Side-chain swaps in a minibinder against HPr

The target is the bacterial phosphocarrier protein HPr, with the sequence: MQQKKAKKAKGSFKVKNEKGLHTRPSTELVKCSSTFNSRIHLYYRNYTVNAKSLLGILMLAAGRGAKIRIEAIGEDAMAAIDSILDLANNKFNIKY

The starting binder has the sequence: SEEEEERERMRKIAIAKFEELVEEHGDDVVGRQARDMLKIFYNLEDFRKFLTKVSPERIVANL

Co-folded model of the target and the binder:
Amino acid sequence: MQQKKAKKAKGSFKVKNEKGLHTRPSTELVKCSSTFNSRIHLYYRNYTVNAKSLLGILMLAAGRGAKIRIEAIGEDAMAAIDSILDLANNKFNIKY
Amino acid sequence: SEEEEERERMRKIAIAKFEELVEEHGDDVVGRQARDMLKIFYNLEDFRKFLTKVSPERIVANL
């Protein structure tokens, strides 16, 4: 019964932004991730960072085409994954 | 030294970018985090300690 409250969800996306996860997409990602209660981590190469941390995301140094894996743990884990994947698919609302 | 000059150049670039985020975001989550980073970057001793854990080149390349 207790284990059903700690939901886990996973996903991945490829960075579409020409300049990668630079400052502007990274701020959009932080804003999105921070609306959820789940703990959210991003994985790229050998790095793991908190998706709610601007510094963490910038430290990924993820360029265009980078494949980022996401893990969310919490009551809203699936919603968090779905929202982040949707945001990434729309280039974090950045047209360039 | 050339290494120290390069670190100072990168520090100033990072400060400028985080100051832009503070201006743009005010008190939202991004602005608050940018202010926290600026506290570290403004203090040279704290900045040196930060560099033992993180390369400023890696941060600056994505700003």
């Amino acid at each position: 019964m207790q284990q059903k409250k700690a939901k886990k969800a996973k996903g991945s996306f490829k960075v579409k932004n020409e300049k990668g996860l630079h400052t502007r997409p990274s701020t959009e990602l932080v804003k999105c991730s921070s609306t959820f209660n789940s703990r959210i981590h991003l994985y790229y190469r050998n790095y793991t960072v908190n998706a709610k941390s601007l510094l963490g995301i910038l430290m990924l140094a993820a360029g265009r085409g980078a494949k980022i894996r996401i893990e969310a743990i919490g009551e809203d884990a699936m919603a968090a994954i779905d929202s982040i994947l949707d945001l990434a698919n729309n280039k974090f609302n950045i047209k360039y | 030294s050339e290494e120290e000059e390069e670190r100072e150049r990168m520090r100033k670039i990072a400060i400028a970018k985080f100051e832009e985020l503070v201006e743009e975001h005010g008190d939202d989550v991004v602005g608050r985090q940018a202010r926290d980073m600026l506290k570290i970057f403004y203090n040279l001793e704290d900045f040196r300690k930060f560099l033992t854990k993180v390369s400023p080149e890696r941060i600056v390349a994505n700003l």

All structures and effects on binding described here are computed estimates, untested by experiment.

The first mutant combines F18G and F50E, and following these swaps, predicted binding is reduced. In the binder's third helix, F50 rests against target L55, whereas glutamate only grazes target L55 and M59. In the first helix, glycine gives up the light contact F18 makes with target L54 and L58. Removing one aromatic ring and replacing another with a charge probably suits this nonpolar patch poorly. The starting binder remains the best design so far.

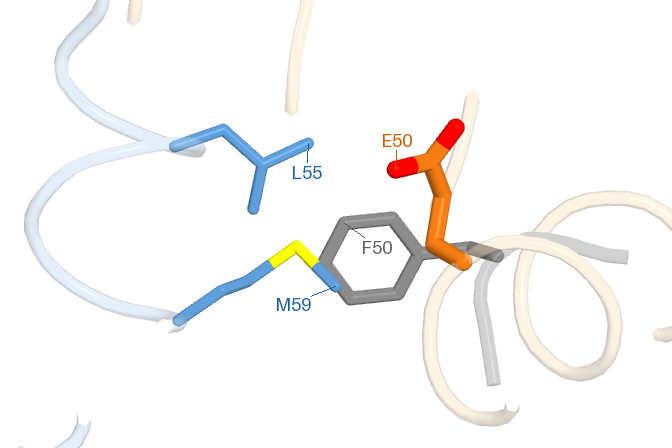
F50E near target L55 and M59, with the old binder laid onto the new pose, the old side chain gray, the new one orange and target residues blue. Throughout, dashed lines are the polar contacts of just the one model drawn; the text follows the consensus of the predictions, so the two can differ.

Given E5A and E57K, the model expects essentially unaltered binding. These positions, in the binder's first and fourth helices, have no lasting contact with HPr before or after. Elsewhere, binder E20 gains a salt bridge to target R24 and binder R58 a hydrogen bond to the backbone of target M59, without evident benefit. Neither swap is kept.

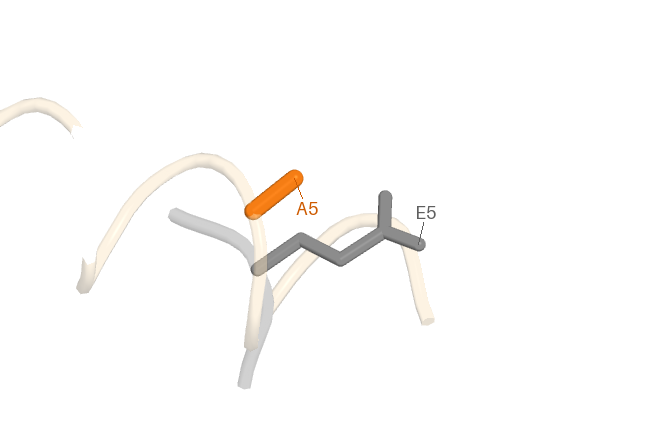
E5A, with no target residue close enough to be drawn.

Adding F18I and L21H to the binder should make binding much weaker. Binder L21, in the first helix, ordinarily lies against target T23 and T27, while F18 brushes target L54 and L58. The mutant cannot be placed reliably on HPr, so its contacts are unknown. A polar histidine may be a poor substitute for leucine against the threonine methyl groups, but F18I could also contribute. Both are dropped.

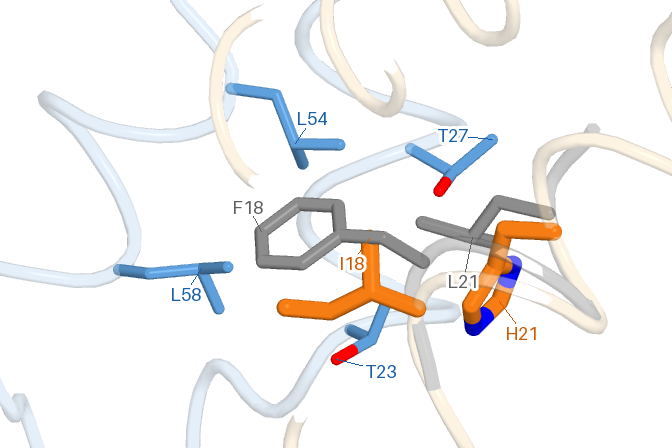
L21H and F18I with target T23, T27, L54 and L58.

The model suggests that V29T with N62T hinders recognition of the target. In the binder's second helix, V29 sits against target V30, K31 and S34, and threonine keeps only faint contact there. In the fourth helix, N62 makes a backbone-to-backbone hydrogen bond with target T23 and touches target A61; T62 trades these for contact with target L58. The lost bond may loosen the binder's C-terminal end, and the pair is set aside.

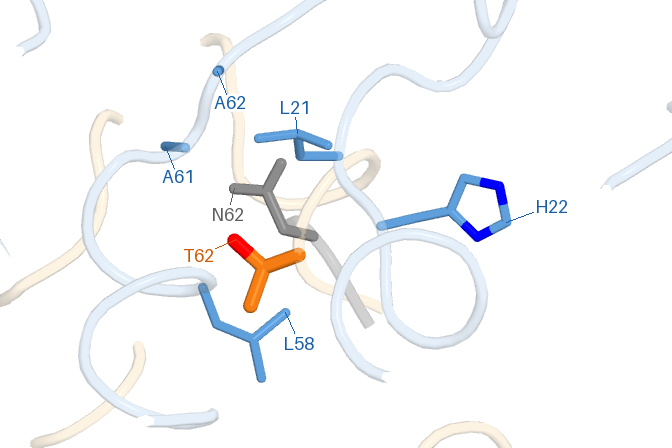
N62T with target L21, H22, L58, A61 and A62.

Following Y42R and V54Y, predicted binding is enhanced. Binder position 42 has no stable contact with HPr as either residue. Position 54, in a binder loop, meets target M59 both before and after, but tyrosine offers the flexible methionine a broader surface. Nearby, binder I59 now reaches target M59, and binder R58 hydrogen-bonds to the backbone of target M59 and L60, although binder L21 loses target T27. A closer fit around the methionine is a plausible explanation, with neither swap tested alone. This mutant becomes the best design so far.

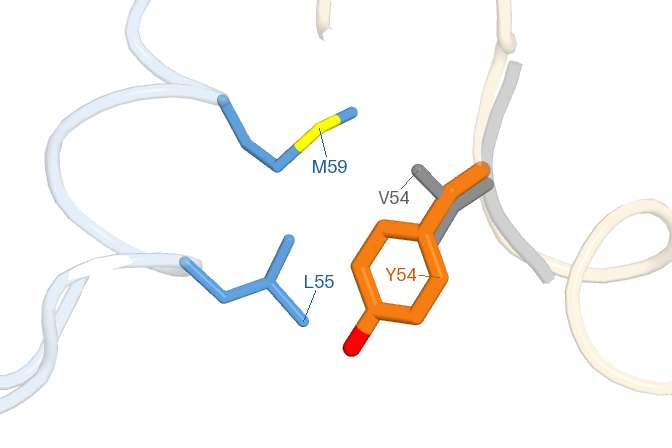
V54Y with target L55 and M59.

Given V29L and R58V on this new background, the model expects greatly diminished binding. Binder R58, in the fourth helix, lies along target Y47 and M59 while bonding to the target backbone. Valine has neither the reach nor the side-chain donors, and only skims target M59 and A61. Binder L29 meanwhile keeps target V30 but loses K31 and S34. Any relief from removing a positive charge near target R45 seems outweighed, and neither swap is retained.

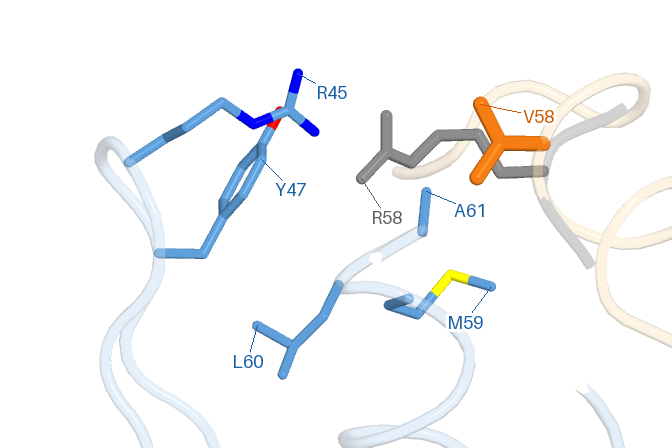
R58V with target R45, Y47, M59, L60 and A61.

Adding F41L and I59L should make binding much tighter. Binder position 41, in the second helix, has no persistent target contact either way. In the fourth helix, I59 touches target L55 and M59, while leucine here touches just the methionine. Across the interface, binder L21 recovers target T27 and binder H25 meets target K31. Leucine branches farther from the backbone and generally suits helices better than isoleucine, so it may let the whole binder settle more favorably, though the local contacts do not explain so large a gain. Both swaps join the best design so far.

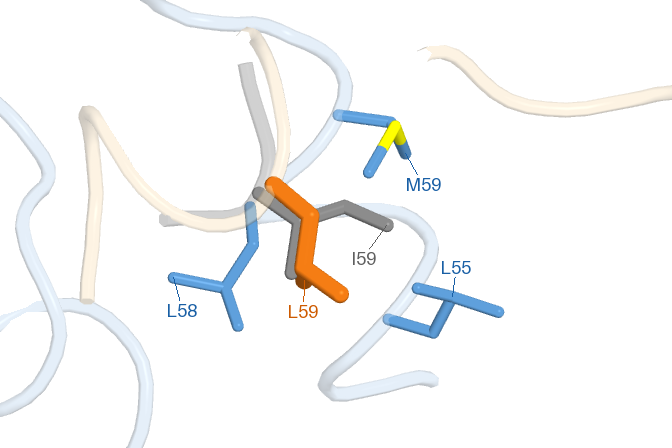
I59L with target L55, L58 and M59.

The model suggests that E45P with P56I enhances recognition of HPr. Neither position, in the binder's third and fourth helices respectively, holds a target contact before or after, but binder L63 now rests on target L58. The effect may be indirect: proline restricts the backbone, so adding one and removing another could adjust how the helices sit. Both swaps are carried forward into the best design so far.

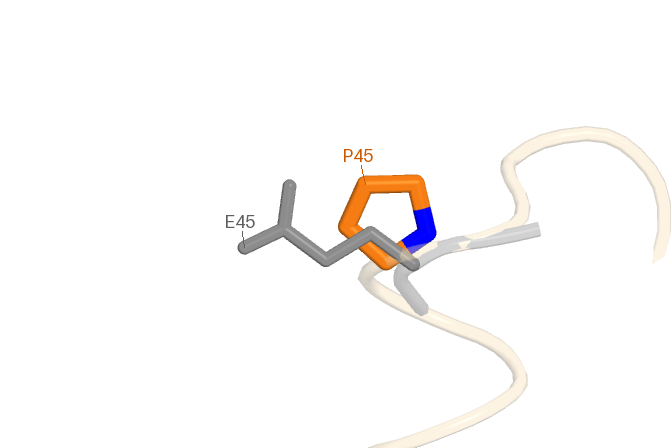
E45P, with no target residue near enough to show.

Following L21V and V29E, predicted binding is about the same. Binder V21 keeps target T27 but loses T23, and binder E29 merely grazes target S34 where valine lay against V30, K31 and S34. A smaller nonpolar residue apparently suffices at binder position 21, and the valine contacts at position 29 look dispensable. The mutant is not adopted.

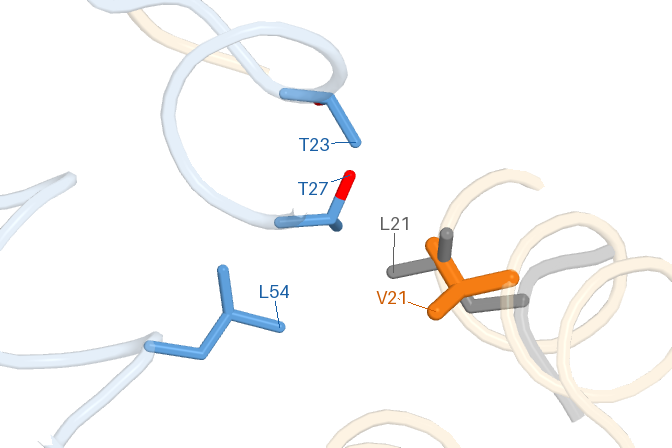
L21V with target T23, T27 and L54.

Given R58K and L59H, the model expects sharply diminished binding. In the best design so far, binder R58 hydrogen-bonds to target Y47 and the backbone of target M59 and L60, while binder L59 covers target L58 and M59. No dependable bound arrangement emerges for the mutant. Lysine preserves the charge but lacks arginine's flat array of donors, and histidine brings polarity to a greasy patch. Either could be responsible, and both are discarded.

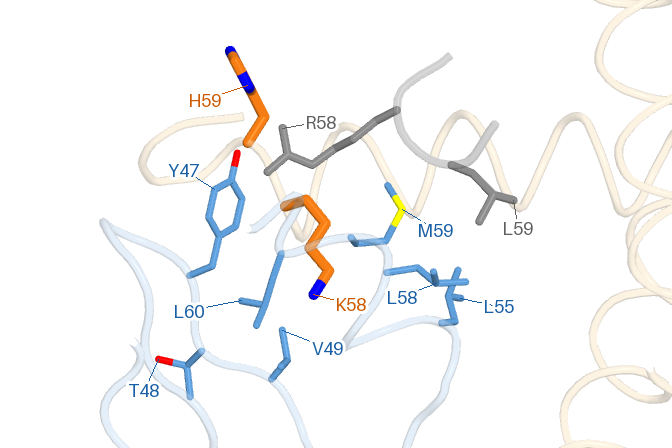
R58K and L59H, with the mutant laid onto the earlier design's pose, near target residues including Y47, L55, L58, M59 and L60.

Adding V29F and F50V should weaken binding considerably. Binder F29 still meets target V30 and S34, exchanging K31 for K52. Binder V50, however, no longer reaches target L55. Binder Y54 also loses that leucine, and binder N62 and L63 come away from target L58. This pattern suggests that a large ring at position 50 supports packing across the nonpolar patch, although the added bulk at 29 may share the blame. Neither swap is kept.

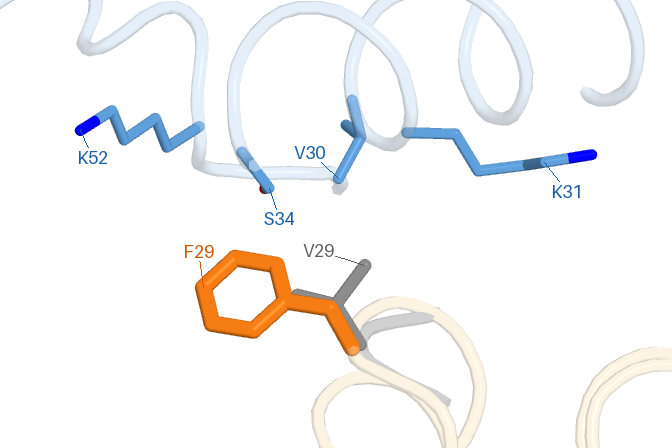
V29F with target V30, K31, S34 and K52.

The model suggests that V29Y with V30L hinders recognition. In the binder's second helix, Y29 touches target V30, S34 and K52 and hydrogen-bonds to the K52 backbone. Binder L30 keeps valine's contacts with target T27, V30 and K31 and adds L54. Yet binder position 29 loses target K31, and binder L21 loses target T27. The contacts do not clearly explain the result; the larger side chains may crowd this region. The best design so far stands.

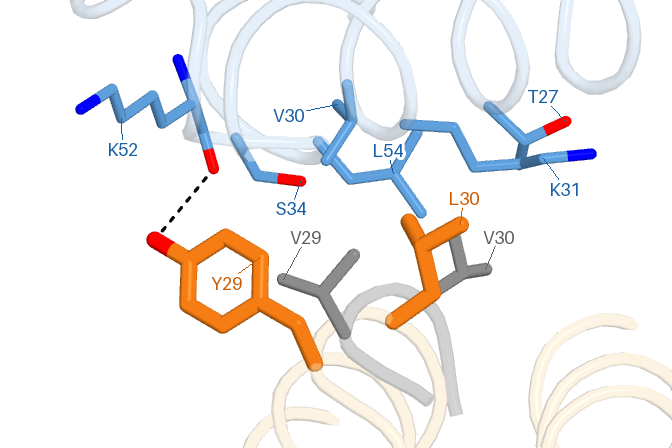
V30L and V29Y with target T27, V30, K31, S34, K52 and L54.

Following L21T and F50M, computed binding is reduced. Binder T21 only brushes target T23 and T27, against which leucine packed, and binder M50 fails to hold phenylalanine's contact with target L55. Since the similarly sized valine is tolerated at 21, threonine's polarity may matter, while at 50 a flexible nonpolar chain seems no replacement for the ring. The two effects cannot be separated, and both swaps are dropped.

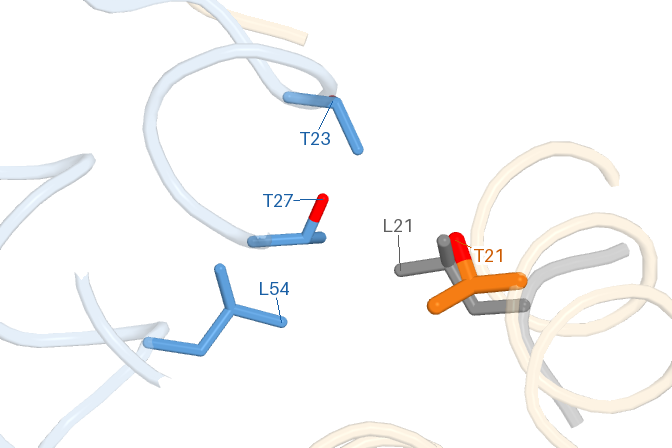
L21T with target T23, T27 and L54.

Given F18H and Q33K, the model expects severely diminished binding. Binder Q33, in the second helix, hydrogen-bonds to the backbone of target K52 and L54, and binder F18 lightly touches target L54. The mutant's position on HPr is too uncertain to read contacts from. Glutamine's amide can both donate and accept hydrogen bonds, whereas lysine's side chain only donates, which could break that pairing. Histidine at 18 might also disturb the binder's own packing. Neither swap goes forward.

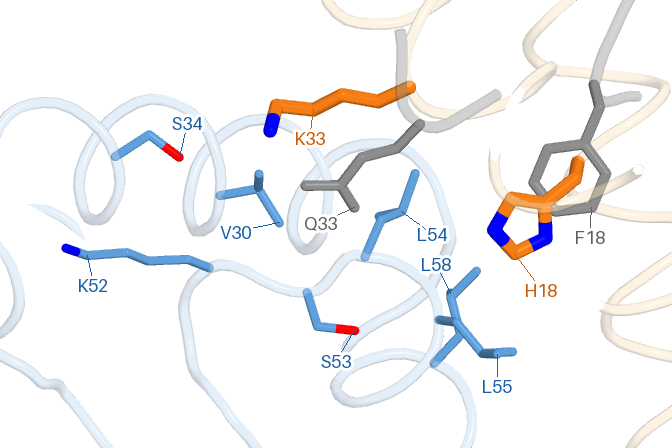
Q33K and F18H with target V30, S34, K52, S53, L54, L55 and L58.

Adding E2A and E5A should make binding no different. Both positions lie early in the binder's first helix and form no regular contact with HPr as glutamate or alanine, so their charges appear unimportant to the interface. The best design so far is unchanged.

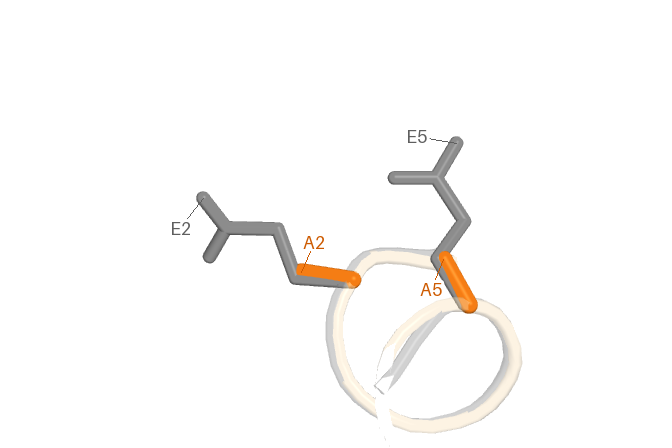
E2A and E5A, with no target residue within drawing range.

The model suggests that L21S with N62L strongly hinders recognition. Binder S21 loses leucine's contacts with target T23 and T27. Binder L62 preserves the backbone bond to target T23, adds further bonding to that residue, and still touches target L58 and A61. Binder R58, however, loses target Y47 and its bond to the target M59 backbone. The small polar serine and the disturbed arginine are both plausible causes, and the mutant is set aside.

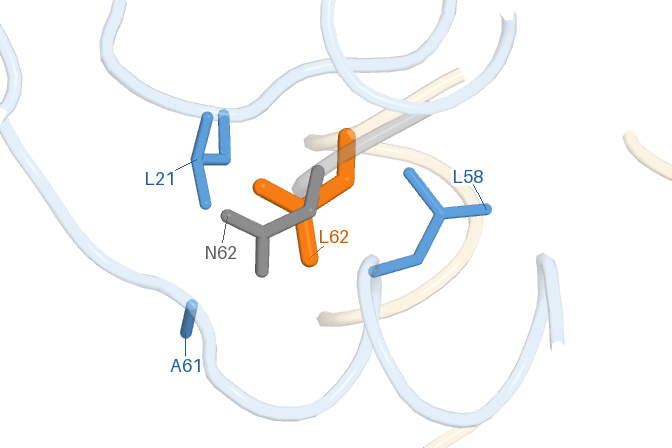
N62L with target L21, L58 and A61.

Following N62R and L63V, modeled binding is reduced. Binder N62 and the terminal L63 both bond to target T23 through their backbones and lean on target L58. Their replacements make only glancing contacts, R62 with target K19 and V63 with target K19 through H22. The binder's end appears to slip from its seat, and a new salt bridge from binder E20 to target R24 does not compensate. Neither swap is retained.

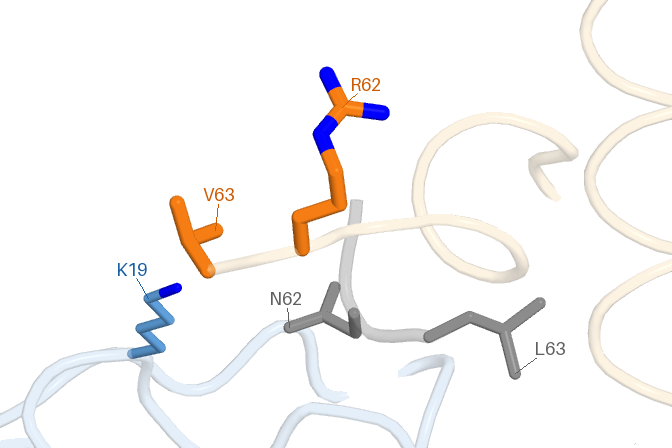
L63V and N62R near target K19, with the old binder laid onto the new pose.

Given L41F and E57K, the model expects roughly unaltered binding. Neither binder position engages HPr before or after, though binder L21 loses target T27 and binder N62 loses target L58. Restoring F41 costs little alongside E57K, itself part of an earlier neutral pair, which points to I59L as the likelier source of the large gain from F41L and I59L. The best design so far keeps L41 and E57.

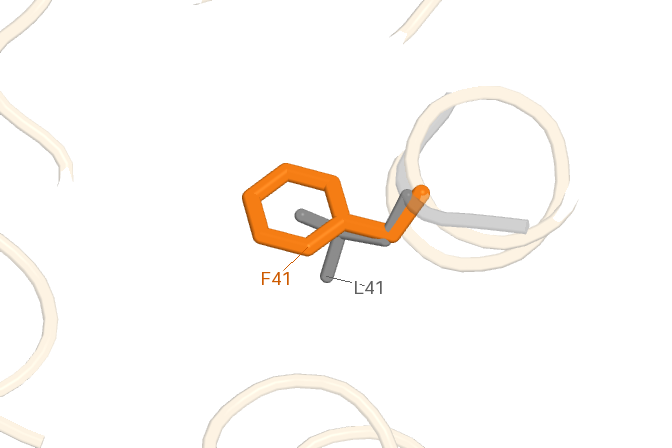
L41F, with no target residue close enough to appear.

Adding R58W and N62H should make binding weaker. Binder W58 retains contact with target M59 and A61 and a bond to the M59 backbone, but loses target Y47 and the bond to target L60. Binder H62 keeps only target A61, giving up T23 and L58. Tryptophan seems to reproduce just part of arginine's role, and the lost bond to target T23 may add to the cost. Both swaps are dropped.

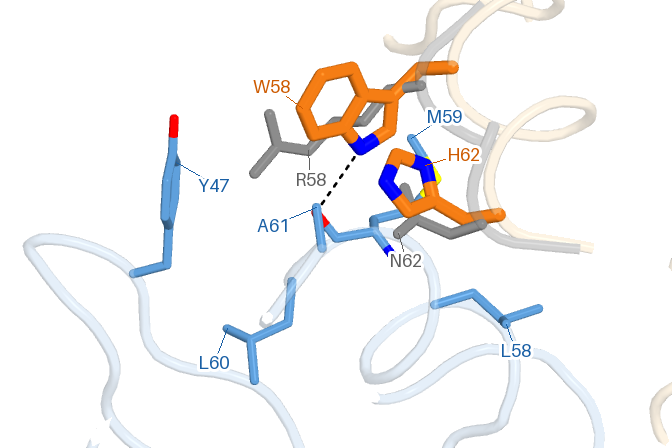
R58W and N62H with target Y47, L58, M59, L60 and A61.

The best design overall carries F41L, Y42R, E45P, V54Y, P56I and I59L, and is predicted to bind far better than the start, with a confidently modeled interface. Its sequence is: SEEEEERERMRKIAIAKFEELVEEHGDDVVGRQARDMLKILRNLPDFRKFLTKYSIERLVANL

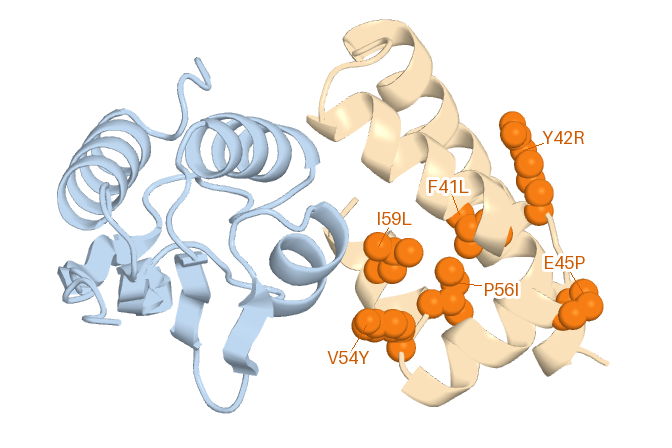
The whole final complex, with the target pale blue, the binder pale orange and side chains that differ from the start as orange spheres.

The predictions favor a binder that covers target L55, L58 and M59 with nonpolar surface: methionine at binder position 37, aromatic rings at 50 and 54, and leucines at 59 and 63. Around this patch they favor hydrogen bonds from binder Q33 to the backbone of target K52 and L54, from binder R58 to target Y47 and the backbone of target M59 and L60, and from the backbone of binder N62 and L63 to target T23. Along the target helix from T23 to S34, modest side chains do best, with leucine or valine at binder position 21 and valines at 29 and 30, although 29 also tolerates glutamate. Binder P45 and I56 appear to help as a pair without touching HPr.

The predictions disfavor polar residues at binder position 21, extra bulk at 29 and 30, and replacement of binder F18, Q33, F50, R58 or N62. Because every mutant pairs two swaps, these preferences for single positions remain inferences. Changing the charges at binder positions 2, 5 and 57 offers no predicted gain, and neither does any mutant that forms a salt bridge to target R24.